# Substitutions in a minibinder against UPF0340 protein JCM21714_1520

The starting design was a 92-residue helical minibinder that lay with its second and third helices against UPF0340 protein JCM21714_1520, from Bacillota. Every structure and binding effect described here was predicted by computation, and none was measured.

Target sequence (possibly one domain of the protein): MQLDQWAQDLREIVDEWISLEYLAKGDLFVVGCSTSEVAGERIGTAGSEEVAAIIFQELSRLKEQKEVNLCFQCCEHLNRAVVVEKQVMREHKFDQVSVMPVLKAGGAMAAYAYQHLNNAVVVEKIQADAGIDIGETMIGMQLKPVAVPLRFEKRYVGHARTSQARTRPKLIGGPRAVYPQ

Starting binder sequence: GKDELVAFLLRRLKRQMDRLIERGNAEQRMFYKIVRKKAEDMLQAFDEDEEEDLRQTYKVLVLNMRAFFKGQGNPELFEELMRDLMDWFRRN

Structure prediction before any mutation:
């Protein structure tokens, strides 16, 4: 496996996030990640854990430098429930669900995050301020409206296509809205 | 005072997970590491007098451990690991 190259791919993406200044302390940053898409093949449990570890490590730089809360989306087998730190659940009053993600139900990235975040819990849904999708895992469900796509220089982590989003407040009707009187 | 029995049982569970991690296949080891981490979280909650957090973590852990060992064809190991801890939570 090309773990060093894939770590470098994500490092460049994290560097760009930091440089763009869209993230503020306390923001929720949702991560969706398919480790098999990163590898471009089936890689078994041990390989999936290794890929999840390097992704978690690189994203931890973002947490450290921007003081965001990383939130990890599970796979569809767990209704794309989200792994967060317990403090985040309390502060936002999210609804906890009673699952523990594992490789075959939750995905390797979410299972790794559940093990390594401080006092991790799983919540039904969040309203994230920004996020990254590594491998087309459909993170839009977790973004606070209105999601605004960003175009990054680096577009892949390994074989996985990535997408990035920030959010902005809703426009109340917008400049061209006409409301009933 | 605090009831030190639950802390002893949680530390025992952590040690039992360490032994199971050494002998488990890759899937089992991932689950056992998570159980060990949750036992650590419960010990922290106990030490900080966070009773609601302790109980909620316990409920999630028991549910998932029971399901996991049943799926492995070894519900007896779940009972061995968790009987005393479940008894404690029923009494307290």
């Amino acid at each position: 496996m090309q773990l060093d190259q894939w770590a470098q791919d994500l490092r460049e993406i994290v560097d760009e996030w930091i440089s763009l200044e869209y993230l503020a302390k306390g923001d929720l940053f949702v991560v969706g990640c398919s480790t098999s898409e990163v590898a471009g093949e089936r890689i078994g449990t041990a390989g999936s854990e290794e890929v999840a570890a390097i992704i978690f490590q690189e994203l931890s730089r973002l947490k450290e430098q921007k003081e965001v809360n990383l939130c990890f989306q599970c796979c569809e087998h767990l209704n794309r429930a989200v792994v967060v730190e317990k403090q985040v659940m309390r502060e936002h009053k999210f609804d906890q669900v009673s699952v523990m993600p594992v490789l075959k139900a939750g995905g390797a990235m979410a299972a790794y995050a559940y093990q390594h975040l401080n006092n991790a819990v799983v919540v039904e849904k969040i309203q994230a301020d920004a996020g990254i999708d590594i491998g087309e895992t459909m993170i839009g469900m977790q973004l606070k409206p209105v999601a605004v796509p960003l175009r990054f220089e680096k577009r892949y982590v390994g074989h996985a296509r990535t997408s990035q989003a920030r959010t902005r407040p809703k426009l109340i009707g917008g400049p061209r809205a006409v409301y009933p009187q | 005072g605090k009831d030190e029995l639950v802390a002893f049982l949680l530390r025992r569970l952590k040690r039992q997970m360490d032994r199971l991690i050494e002998r488990g296949n890759a899937e089992q080891r991932m689950f056992y590491k998570i159980v060990r981490k949750k036992a650590e979280d419960m010990l922290q909650a106990f030490d900080e007098d966070e009773e609601e957090d302790l109980r909620q973590t316990y409920k999630v852990l028991v549910l998932n451990m029971r399901a996991f060992f049943k799926g492995q064809g070894n519900p007896e190991l779940f009972e061995e690991l968790m009987r005393d801890l479940m008894d404690w939570f029923r009494r307290n």

Binder residues Phe31, Ile34, Val60, Leu61 and Asn64 gathered around the target's Met100, which sits in a loop. Asn64 also hydrogen-bonded to that loop's backbone. Farther out, binder Lys33 formed a salt bridge with target Glu49, and binder Asp53 paired with target Lys86 and Arg90.

Each variant was built on the best design so far, called the reference, and compared with it. All substitutions were in the binder.

## Glutamate 50 to aspartate, alanine 67 to proline

Glu50, in a loop, only grazed target Arg90, and Ala67 in helix 3 had no lasting target contact. Computed binding went up, and this variant became the reference.

Asp50 formed salt bridges with target Lys86 and Arg90, while binder Asp53 gave up its bridge to Arg90. Pro67 stayed clear of the target. The shorter acid may have fitted the basic patch better, though neither substitution was tested alone.

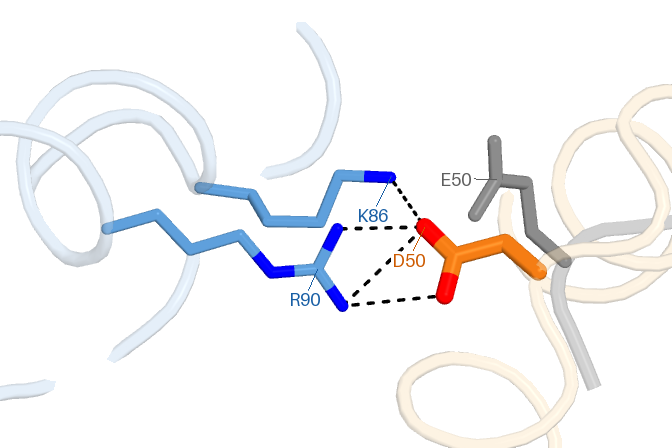
Glutamate 50 (gray) to aspartate (orange), with target Lys86 and Arg90 in blue. Dashes in these pictures mark polar contacts in a single prediction; the description keeps to bonds found in a majority of the models.

## Lysine 33 to arginine, isoleucine 34 to phenylalanine, aspartate 41 to alanine, aspartate 50 to valine

In helix 2, Lys33 touched target Glu49 and Gln115, Ile34 lay against Met100 and Tyr114, and Asp41 met Asn119. Asp50 held its new salt bridges. Computed binding went down sharply, and the reference stood.

The variant could not be placed reliably on the target. Phenylalanine may have crowded the hydrophobic centre, and valine could not pair with the basic patch, but the four effects were inseparable.

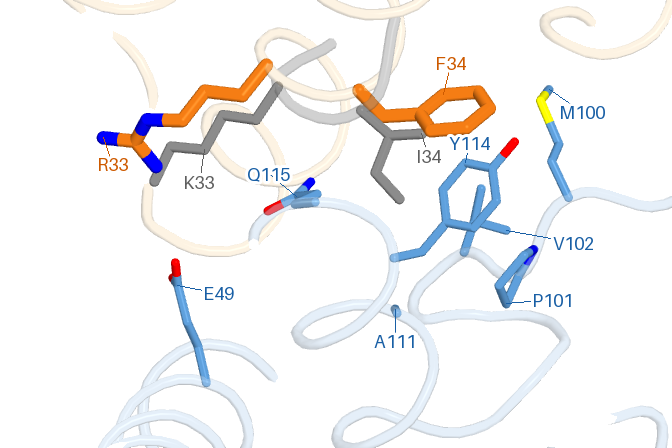
Isoleucine 34 to phenylalanine and lysine 33 to arginine, with target Glu49, Met100, Tyr114 and Gln115.

## Aspartate 53 to serine, glutamine 56 to methionine

In helix 3, Asp53 paired with target Lys86 and hydrogen-bonded to Asn119, while Gln56 brushed target Gln96. With both replaced, computed binding went up, and the pair was carried forward.

Ser53 hydrogen-bonded to Lys86, and Met56 settled against Gln96. Serine plausibly kept a polar link without crowding negative charge near binder Asp50, while the flexible methionine added packing.

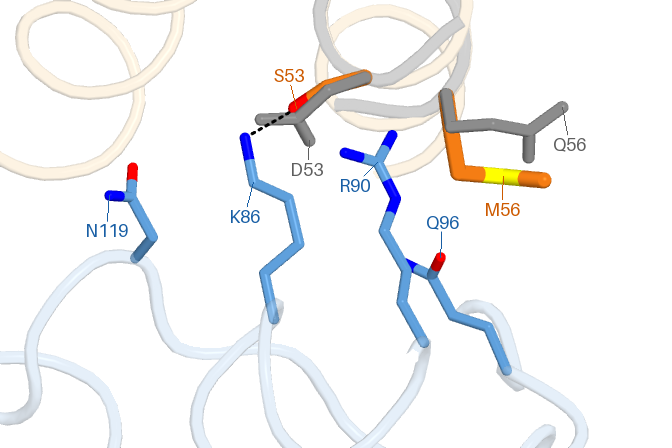
Aspartate 53 to serine and glutamine 56 to methionine, with target Lys86, Arg90, Gln96 and Asn119.

## Leucine 5 to arginine, valine 60 to threonine

Leu5 in helix 1 lay outside the interface, and Val60 in helix 3 rested on target Ser98 and Met100. Computed binding stayed about level, so the reference was retained.

Thr60 kept the Met100 contact, and binder Met30 reached target Glu49. Threonine resembles valine in size and branching, which probably made it tolerable.

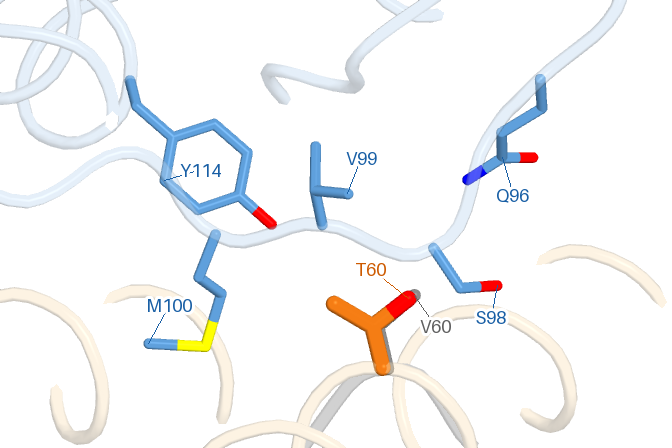
Valine 60 to threonine, with target Ser98, Val99 and Met100.

## Lysine 33 to leucine, methionine 56 to isoleucine

Lys33 bridged to target Glu49 and leaned on Gln115, and Met56 lay against target Gln96. Computed binding went down, and neither substitution was kept.

Leu33 only skimmed Gln115, as Ile56 did Gln96. Losing the charge pair and methionine's reach likely outweighed a new hydrogen bond from binder Ser53 to target Arg90.

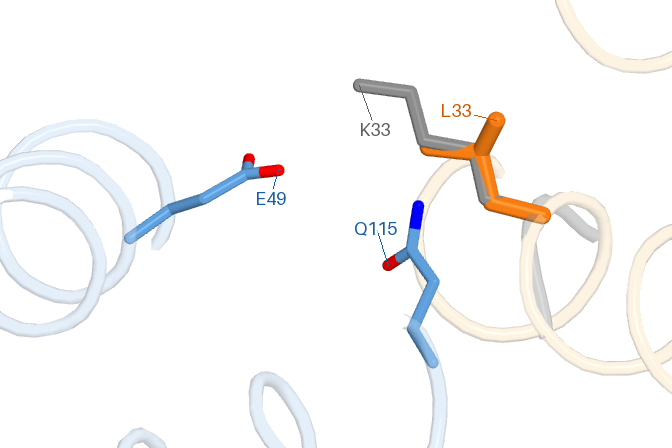
Lysine 33 to leucine, with target Glu49 and Gln115.

## Lysine 37 to isoleucine, aspartate 41 to threonine

Along helix 2, Lys37 and Asp41 contacted target Gln115 and Asn119, respectively. Computed binding went down by a large margin, leaving the reference in place.

Ile37 still met Gln115, but Thr41 hardly reached Asn119, and binder Lys33 lost both Glu49 and Gln115. Some contacts formed elsewhere, including binder Ile34 with Gln115. Both new side chains branch close to the backbone, which helices tend to disfavor, so they may have shifted how helix 2 sat.

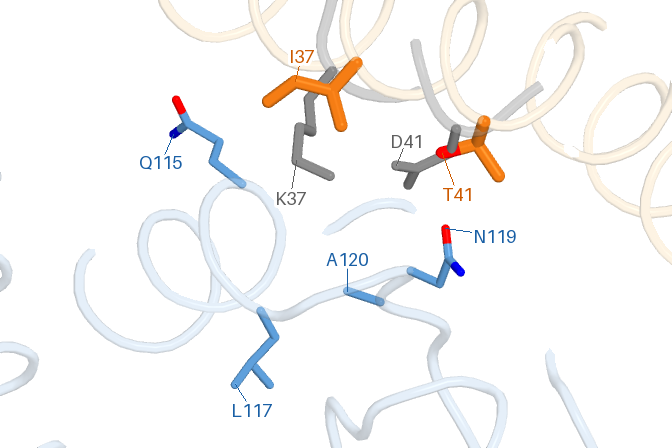
Lysine 37 to isoleucine and aspartate 41 to threonine, with target Gln115, Leu117 and Asn119.

## Lysine 38 to methionine, asparagine 64 to tryptophan

Lys38 in helix 2 lay along target Tyr114 and hydrogen-bonded to the Ala120 backbone. Asn64 in helix 3 bonded to the backbone of target Ser98 and Met100. Computed binding went far down, and the variant was dropped.

Met38 touched Met100 and Tyr114 but lost the Ala120 bond. Trp64 covered target Val99 and Met100, keeping only the Ser98 bond, and binder Val60 came off Met100. Added hydrophobic bulk apparently could not replace the hydrogen bonds.

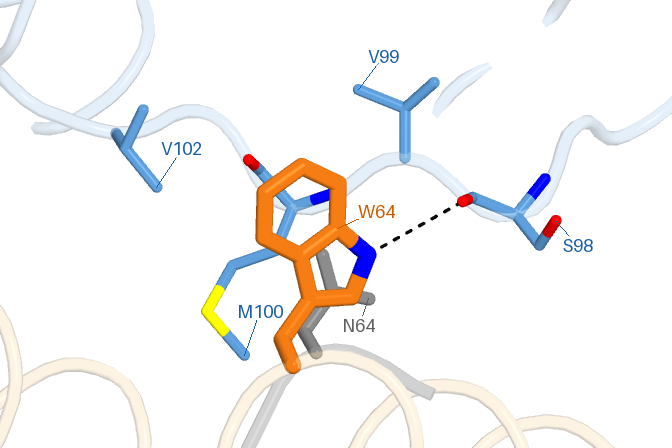
Asparagine 64 to tryptophan, with target Ser98, Val99, Met100 and Val102.

## Glutamine 44 to asparagine, methionine 56 to serine

Gln44 in helix 2 made glancing contact with target Asn118 and Asn119, while Met56 rested on target Gln96. In this variant computed binding went down, and the reference held.

Asn44 had no stable contact, and Ser56 left Gln96 to hydrogen-bond with target Lys86. That lysine also switched its salt bridge from binder Asp50 to Glu52. The rearranged polar contacts seemingly did not repay the lost packing.

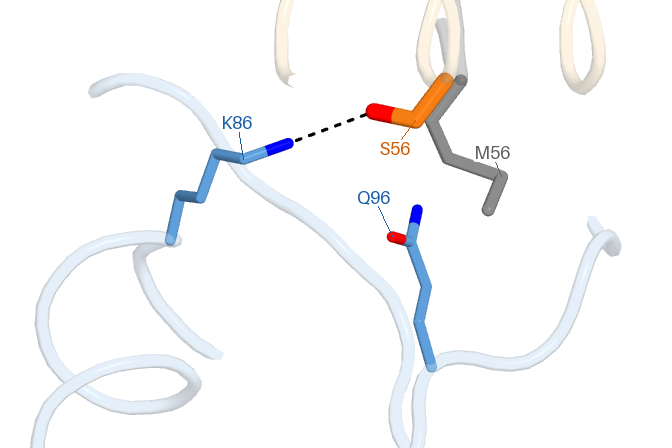
Methionine 56 to serine, with target Lys86 and Gln96.

## Valine 35 to serine, asparagine 64 to serine

Val35 in helix 2 sat at the fringe of target Met100, and Asn64 held the backbone of the same loop. Computed binding went down, so both substitutions were discarded.

Ser35 remained marginal, and binder Phe31 gained target Val102. Ser64 touched Met100 without either backbone hydrogen bond, probably because it was too short. Together with the tryptophan variant, this suggested that asparagine's length and amide suited the site.

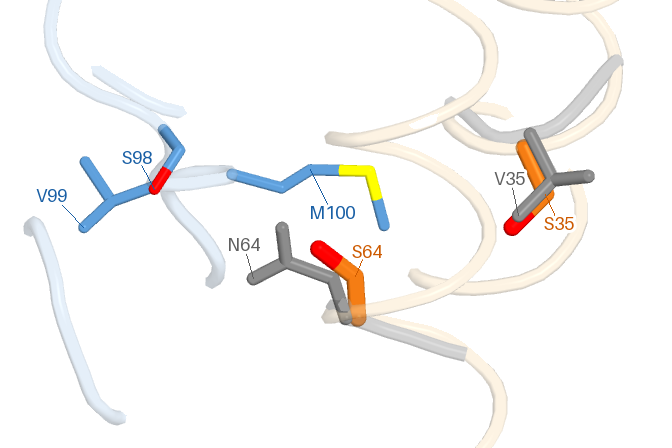
Asparagine 64 to serine and valine 35 to serine, with target Ser98, Val99 and Met100.

## Aspartate 18 to glutamate, lysine 37 to arginine, lysine 59 to isoleucine, valine 60 to threonine

Asp18 in helix 1 and Lys59 in helix 3 had no regular target partners. Lys37 touched target Gln115, and Val60 touched target Ser98 and Met100. Computed binding went up, and all four substitutions entered the reference.

Arg37 hydrogen-bonded to the backbone of target Gln115 and Leu117, and binder Lys38 gained a bond to the Tyr114 backbone. Thr60 made only light contacts, Glu18 and Ile59 had no steady ones, and binder Lys33 and Asp41 lost some packing. Arginine's ability to reach several carbonyls at the end of a target helix was the likeliest benefit, although no variant isolated it.

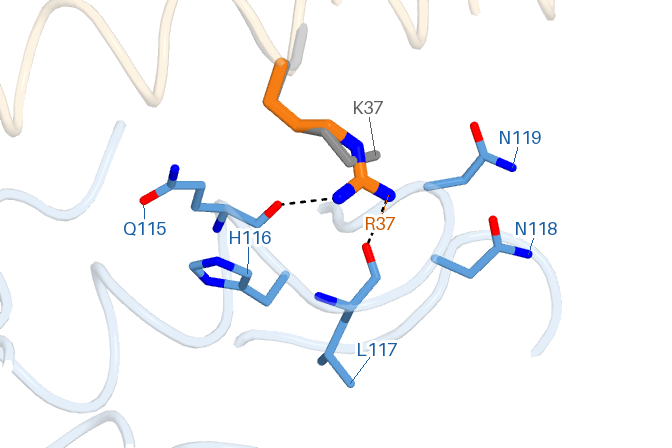
Lysine 37 to arginine, with target Gln115, His116 and Leu117.

## Leucine 5 to arginine, methionine 30 to tryptophan

Leu5 was still off the interface, and Met30 in helix 2 contacted target Leu103. There was little change in computed binding, and the variant was not adopted.

Arg5 found no partner. Trp30 spread across target Thr45, Ser48, Glu49, Leu103, Ala108, Ala111 and Tyr112. The contacts did not explain why this broader footprint brought no gain.

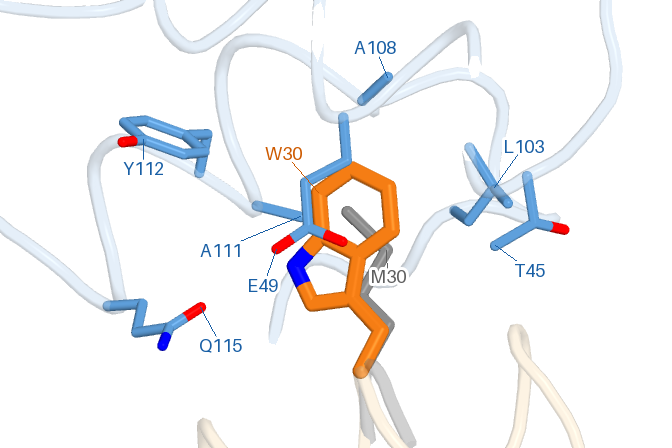
Methionine 30 to tryptophan, with target Thr45, Leu103, Ala111 and Tyr112.

## Methionine 30 to tryptophan, valine 62 to serine

Met30, lying on target Leu103, was this time replaced alongside Val62, a helix 3 residue without steady target contact. Computed binding went down, and the reference was unchanged.

Trp30 made the same contacts as before, and Ser62 stayed off the target. Since tryptophan had been tolerated in the previous variant, serine was the likelier cause, perhaps by weakening the binder's own packing.

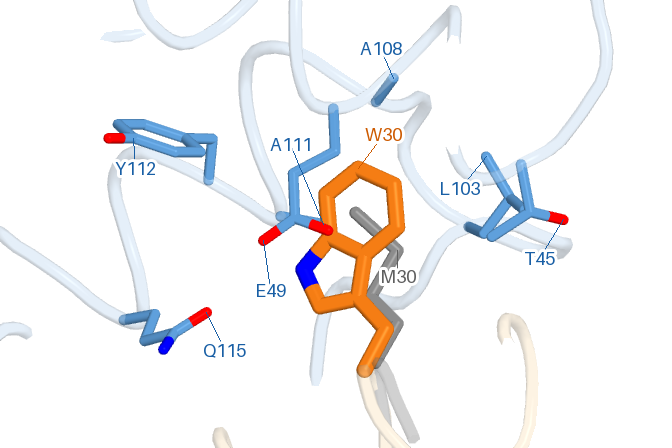
Methionine 30 to tryptophan, with target Glu49, Leu103, Ala108 and Gln115.

## Glutamate 27 to histidine, phenylalanine 31 to leucine, aspartate 41 to serine, glutamate 48 to leucine

All four sat in helix 2. Glu27 formed a salt bridge with target Lys104, and Phe31 covered target Met100 and Val102. Asp41 lightly touched target Asn119 and Ala120, as Glu48 did Lys86. Computed binding went down steeply, and nothing was carried forward.

No dependable model of the complex emerged. Removing a charge pair and a central aromatic ring together was a plausible cause.

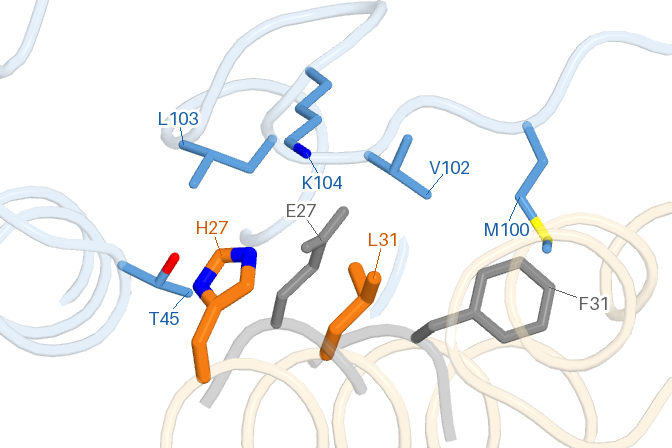
Glutamate 27 to histidine and phenylalanine 31 to leucine, overlaid on the earlier design's pose, with target Met100, Val102 and Lys104.

## Lysine 33 to arginine, methionine 56 to glutamine

Lys33 paired with target Glu49, and Met56 lay on target Gln96. Against the reference, which was kept, computed binding went down.

Arg33 preserved the salt bridge, but binder Lys38 lost its bond to the target's Tyr114 backbone. Gln56 merely brushed Gln96 and Ser98. Weaker packing here fitted the other replacements of Met56, though arginine may have contributed.

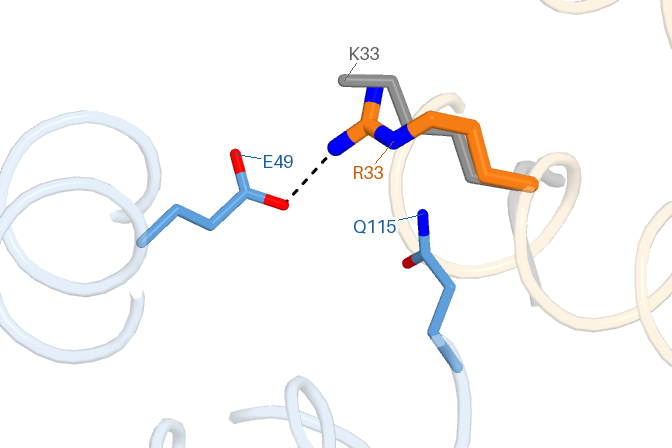
Lysine 33 to arginine, with target Glu49 and Gln115.

## Lysine 33 to arginine, serine 53 to glutamate

Lys33 held its bridge to target Glu49, and Ser53 hydrogen-bonded to target Lys86. Computed binding went down a long way, and the variant was set aside.

Arg33 again kept the bridge and now touched target Gln115, while binder Arg37 lost its packing there and Lys38 lost its Tyr114 bond. Glu53 lay against Lys86 without a hydrogen bond or salt bridge. The larger loss than in the previous variant suggested that a long, unpaired acid near binder Asp50 was costly.

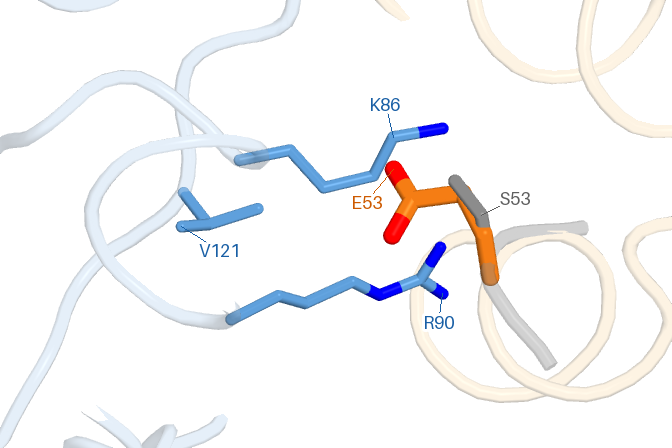
Serine 53 to glutamate, with target Lys86, Arg90 and Val121.

## The final design

The best design had this sequence: GKDELVAFLLRRLKRQMERLIERGNAEQRMFYKIVRRKAEDMLQAFDEDDEESLRMTYITLVLNMRPFFKGQGNPELFEELMRDLMDWFRRN

It carried Glu18, Arg37, Asp50, Ser53, Met56, Ile59, Thr60 and Pro67. Computed binding had gone up greatly from the start, and the interface was predicted with confidence.

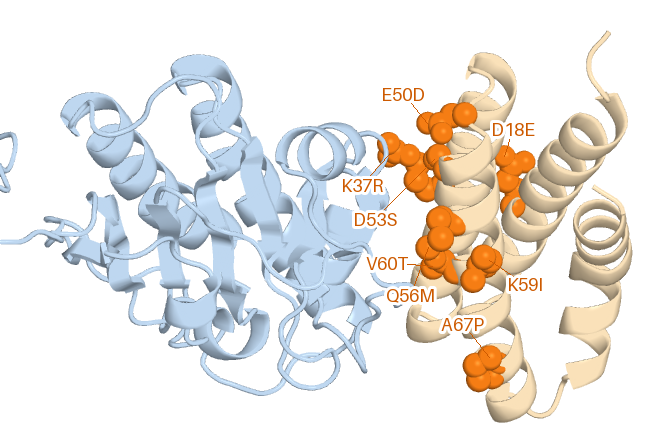
The final complex, with the target pale blue, the binder pale orange and side chains that differ from the start as orange spheres.

## What the predictions favored

Substitutions always came in groups, so these preferences are inferences. At the centre, the predictions favored hydrophobic binder residues, Phe31 and Ile34, against target Met100, Val102 and Tyr114. Around them, they favored side chains that hydrogen-bond to the target's backbone: the amide of Asn64 for Ser98 and Met100, and the long, basic Arg37 and Lys38 for the stretch from Tyr114 to Ala120.

At the rim, they favored complementary charges, pairing binder Glu27 with target Lys104, Lys33 with Glu49, and Asp50 with Lys86 and Arg90. A small polar serine suited binder position 53, and a long, unbranched methionine suited position 56.

The predictions argued against trading hydrogen bonds or salt bridges for hydrophobic bulk, replacing Met56, placing glutamate at 53, or making Val62 polar. Every variant that replaced Lys33 or Asp41 also fared worse, and enlarging the contact area with tryptophan at 30 brought no predicted gain.